Engineer: How does a binder grip a site where hydrophobic side chains sit among serines, lysines and arginines? The target is an RNA-binding S4 domain-containing protein.

Target sequence: MEAGSSIRVDSWIWAVRLIKSRSLATAACRAGHVRVNGDKVKAAHAVRVGDEVRLRTPDAERIVVVTRILAKRVSATVAAESMTDNTPPPPAREDVPFVPIRDRGAGRPTKRERRDIEKLRGH

Starting minibinder: SAEEYARIAESILREAEGDAEFYEIIEEAIRELMQENEEGEYTDEEVRFILSWLRDMVREYRRRNQ

Analyst: It must cover the nonpolar surface while satisfying the polar groups nearby. This binder faces the site with its second and third helices. All structures and binding changes here come from computation, not measurement.

Engineer: What about I to E at position 25 with F to H at position 49?

Analyst: Predicted affinity decreases sharply. In helix 2, I25 covers target T26, A27 and R30, whereas glutamate reaches only R30, forming a salt bridge. In helix 3, H49 keeps target P58 but loses D59. Reduced packing at either position may be responsible.

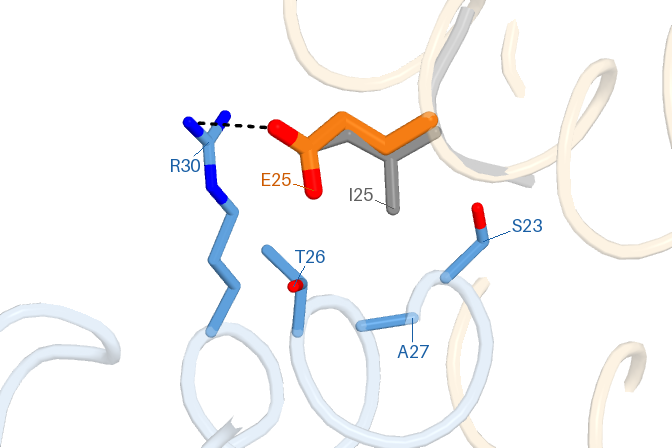
I to E at position 25 near target T26, A27 and R30, with the old side chain gray, the new orange and target residues blue. Only one of the repeated predictions is pictured each time, with dashes for its possible hydrogen bonds; the text goes by what most predictions agree on, which may be fewer bonds.

Engineer: And E to W at position 21 with E to T at position 28?

Analyst: That design underperforms badly in silico. Both lie in helix 2. Tryptophan rests against target R30 without the former salt bridge, while position 28 still meets target S23. Their effects cannot be separated.

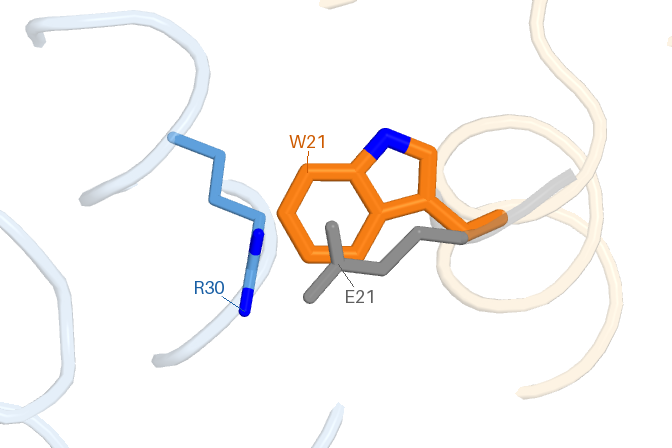
E to W at position 21 beside target R30.

Engineer: What does E to K at position 60 do?

Analyst: It is predicted to impair binding greatly. E60, in helix 3, grazes target A31 and H33. Lysine lies against H33 but near target K40, suggesting repulsion, and binder W53 loses its hydrogen bond to that histidine.

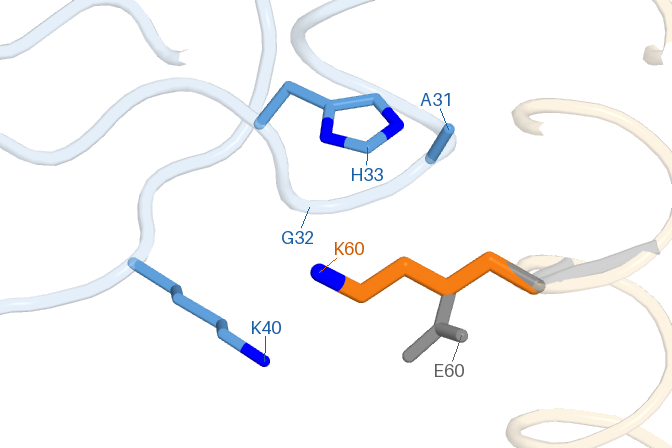
E to K at position 60, overlaid near target H33 and K40.

Engineer: L to G at position 54?

Analyst: Predicted affinity falls steeply. Glycine gives up leucine's contact with target L24 and may also loosen helix 3.

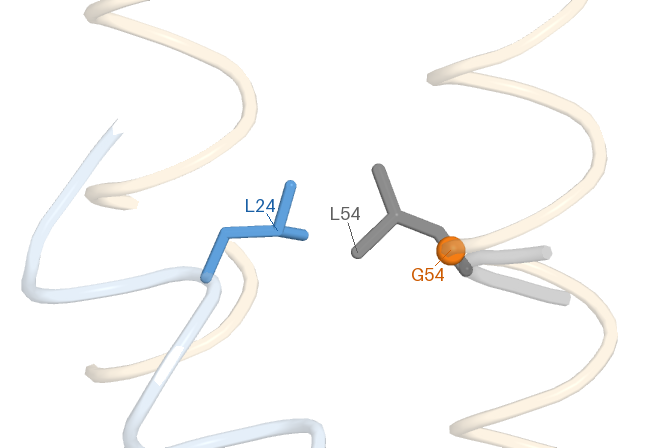
L to G at position 54 beside target L24.

Engineer: How about M to R at position 57 with E to Y at position 60?

Analyst: The pair underperforms severely in silico. M57 normally nestles among target L24, A27, A28 and A31, a nonpolar patch that probably suits a charge poorly. The new design cannot be placed reliably, so its contacts are unknown.

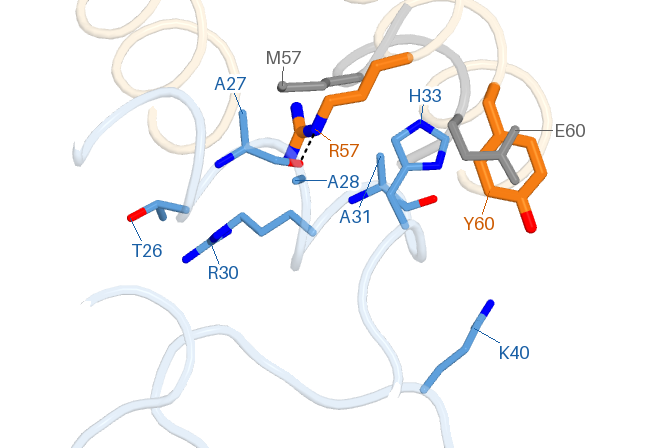
M to R at position 57 and E to Y at position 60, with target A27, A28, A31 and H33.

Engineer: W to V at position 53 with R to F at position 64?

Analyst: Predicted affinity drops greatly. W53 spans target I19, L24, L55, T57 and P58, and hydrogen-bonds to H33 and the R56 backbone. Valine seems too small for that role. However, binder R64, near target K40, changes too, and the resulting binding mode is uncertain.

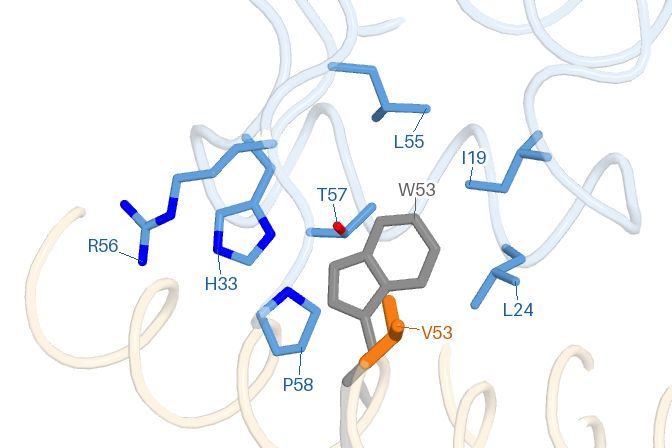
W to V at position 53 among target I19, L24, H33 and P58.

Engineer: E to A at position 21 with E to P at position 45?

Analyst: Predicted affinity is essentially unchanged, so the starting sequence remains the working design. Alanine forfeits the salt bridge to target R30, and position 45 has no stable contact either way. New bridges, from binder E46 to target K20 and binder E60 to target R56, may compensate.

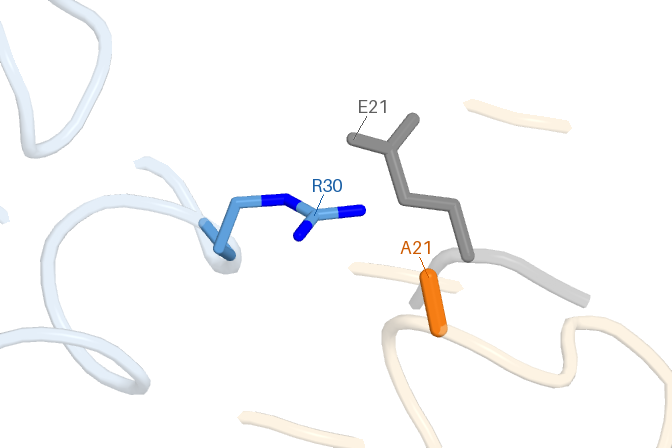
E to A at position 21 beside target R30.

Engineer: What follows from I to V at position 26 with D to Y at position 56?

Analyst: They are predicted to impair binding markedly. Valine loses a faint touch on target A27. Tyrosine leans on target H33, where aspartate only skims H33 and P58. These contacts do not explain so large a loss.

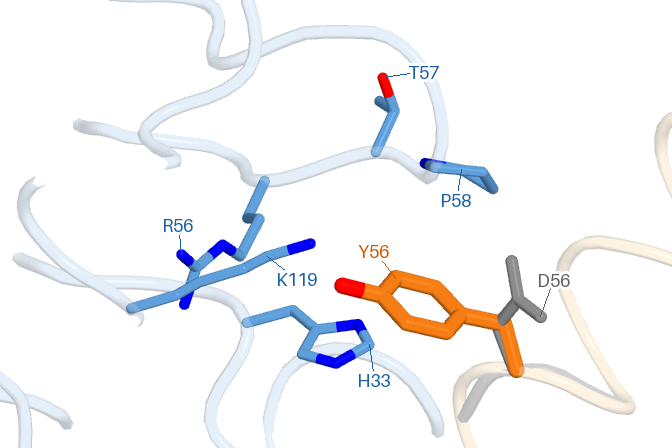
D to Y at position 56, overlaid near target H33 and P58.

Engineer: E to R at position 3 with E to F at position 36?

Analyst: This outperforms the start in silico and becomes the working design. Position 3, in helix 1, has no lasting target contact before or after. In helix 2, F36 lies against target K20 and S21, which glutamate does not engage, and binder E41 gains a backbone hydrogen bond to that lysine. The ring plausibly helps, though neither substitution is isolated.

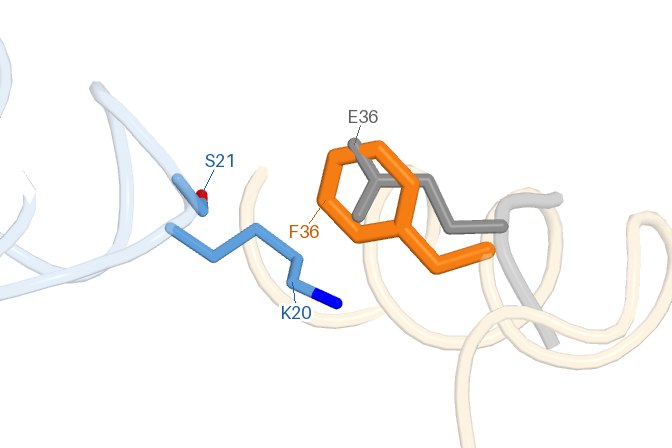
E to F at position 36 beside target K20 and S21.

Engineer: From there, M to L at position 57?

Analyst: Predicted affinity decreases sharply. Leucine keeps target A27, A28 and A31 but trades L24 for H33, and the binder shifts. Binder F36 loses target K20, while binder W53 loses target H33 and L55. A branched side chain may fit less well than flexible methionine.

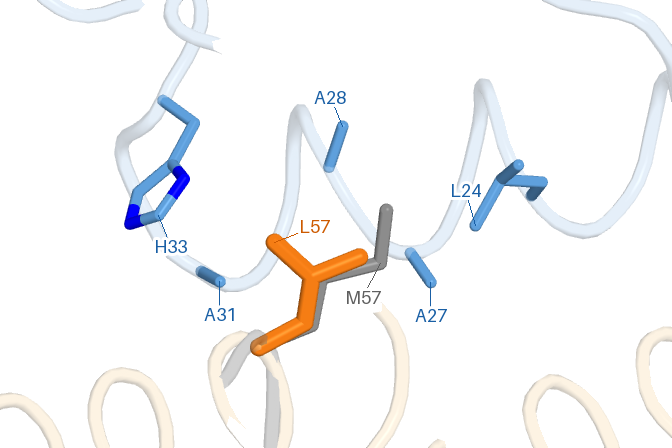
M to L at position 57, overlaid near target L24, A27, A28, A31 and H33.

Engineer: E to Y at position 32?

Analyst: It underperforms in silico. E32, in helix 2, hydrogen-bonds to target S21 and the S23 backbone. Tyrosine merely rests on S21, and the binder moves. A new contact between binder A29 and target L24 apparently cannot replace those bonds.

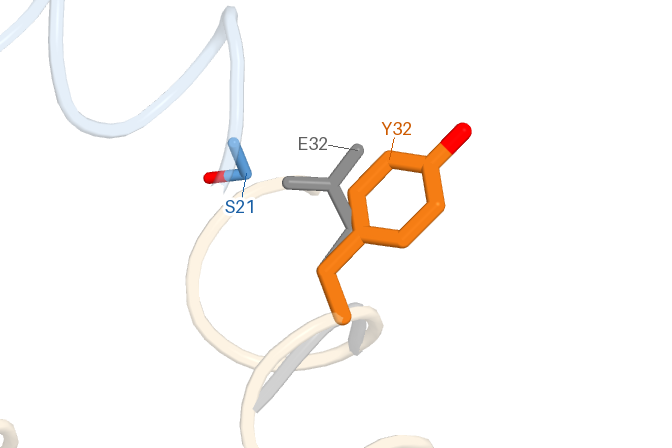
E to Y at position 32, overlaid beside target S21.

Engineer: And D to E at position 19?

Analyst: That is predicted to impair binding. This loop residue loses its glancing contact with target R30 and the binder repositions, but the contacts offer no clear cause.

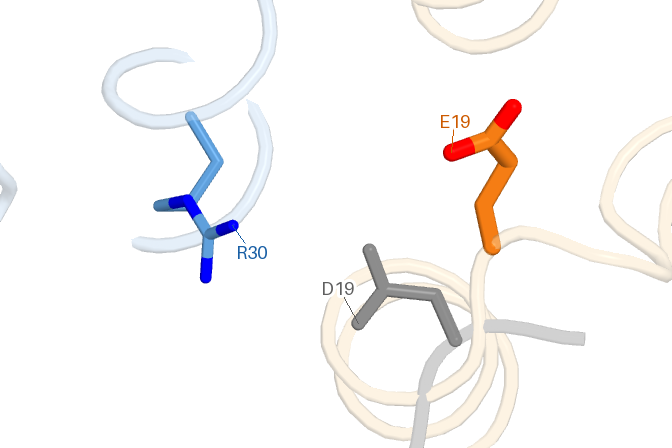
D to E at position 19 near target R30.

Engineer: E to G at position 28 with Y to D at position 61?

Analyst: Predicted affinity decreases. Glycine retains little contact with target S23, and aspartate abandons tyrosine's packing and hydrogen bond with target R30. Binder W53 also loses target I19. Gains elsewhere, including binder F22 against target A27, seem insufficient.

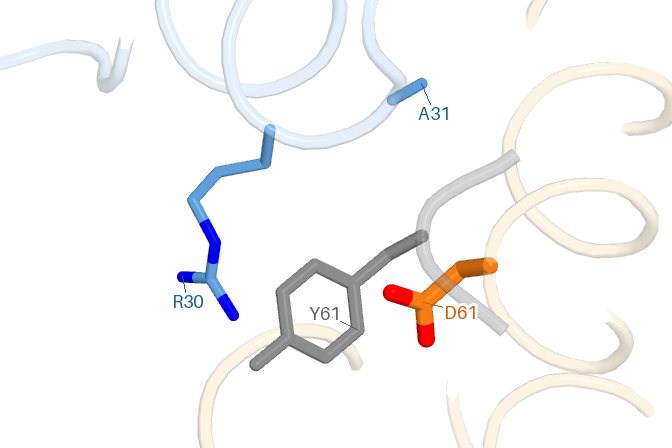
Y to D at position 61 near target R30 and A31.

Engineer: What of E to P at position 60 with R to M at position 64?

Analyst: The design underperforms heavily in silico, and has no dependable placement. Proline may disrupt helix 3, and methionine cannot reproduce arginine's hydrogen bond to the target R30 backbone. Either could matter.

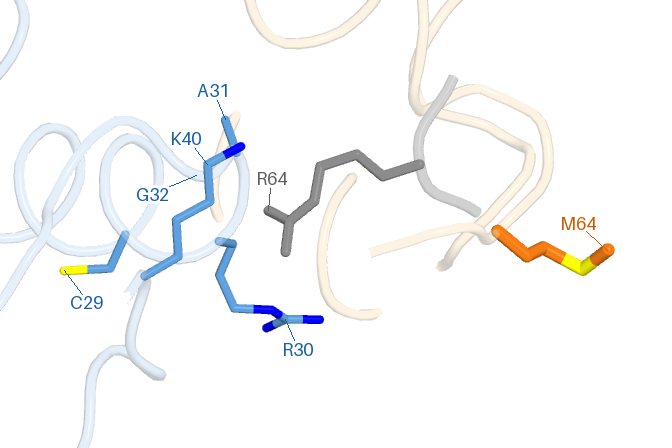
R to M at position 64, overlaid on the earlier pose near target R30, G32 and K40.

Engineer: Suppose E to Y at position 32 comes with E to L at position 60?

Analyst: Predicted affinity falls far below the working design's. Tyrosine only brushes target S23, without glutamate's hydrogen bonds, and leucine, like its predecessor, hardly reaches target A31 and H33. The bonds from binder E41 to target K20 and binder W53 to target H33 also disappear, probably outweighing new ones elsewhere.

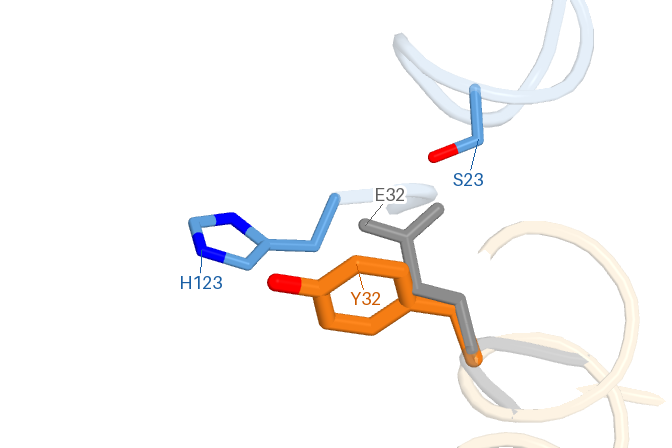
E to Y at position 32, overlaid near target S23 and H123.

Engineer: F to W at position 49 with Y to S at position 61?

Analyst: Together they are predicted to impair binding. Tryptophan keeps target P58 and D59, adding contact with T57 and a hydrogen bond to D59. But serine releases target R30, binder F36 and E41 lose target K20, and binder M57 loses target L24. Those losses may mask any benefit.

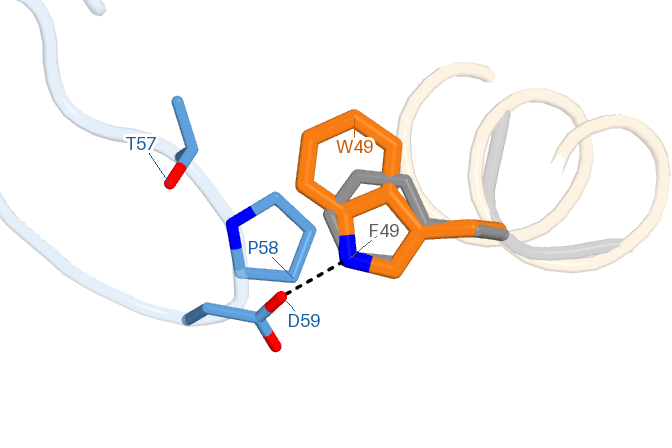
F to W at position 49, overlaid near target T57, P58 and D59.

Engineer: E to D at position 60?

Analyst: Predicted affinity increases, and the substitution joins the working design. Where glutamate grazes target A31 and H33, aspartate hydrogen-bonds to H33 and forms a salt bridge with target R56. Binder E32 gains a hydrogen bond to target S23, as does binder W53 to the target R56 backbone. The shorter side chain seems to place its charge better.

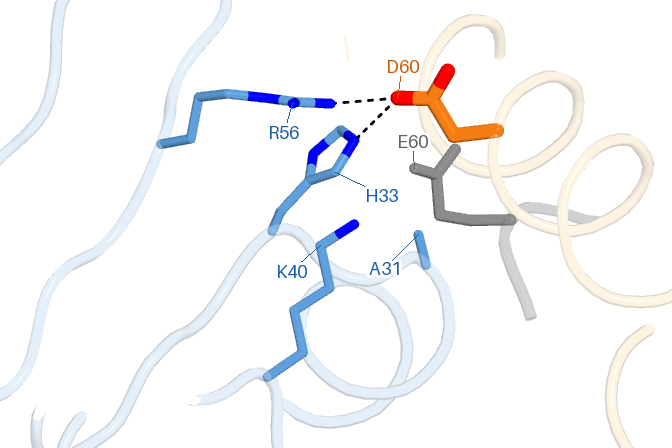
E to D at position 60 among target A31, H33, K40 and R56.

Engineer: Which design is best overall?

Analyst: The one carrying E to R at position 3, E to F at position 36 and E to D at position 60. It greatly outperforms the start in silico, with a confidently predicted interface.

Its sequence: SAREYARIAESILREAEGDAEFYEIIEEAIRELMQFNEEGEYTDEEVRFILSWLRDMVRDYRRRNQ

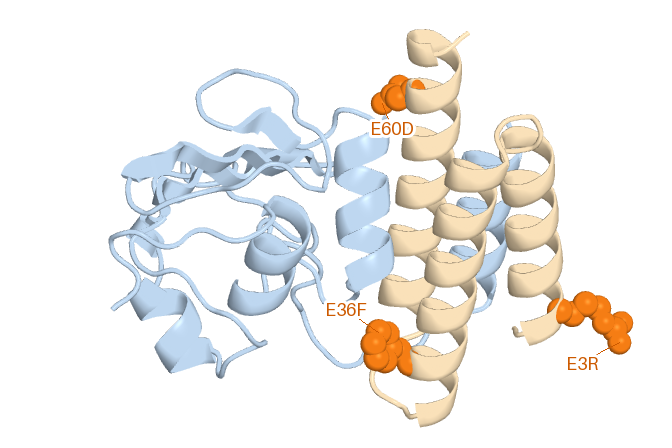
The final complex, with the target pale blue, the binder pale orange and the substituted side chains as orange spheres.

Engineer: So what does this target want from a binder?

Analyst: The predictions favor a hydrophobic center, with binder W53, L54 and flexible M57 around target L24. Beside it, nonpolar I25 and aromatic Y61 cover target R30, and aromatic F49 meets target P58, although these three, like W53, change only in paired substitutions.

At the rim, they favor well-placed acids: binder E32 for target S21 and S23, and the short D60 for target H33 and R56. Binder F36 against target K20 is favored too, at least alongside binder R3. They argue against lysine at binder position 60, glycine at 54, leucine at 57 and tyrosine at 32, and against giving up established packing for a new polar contact.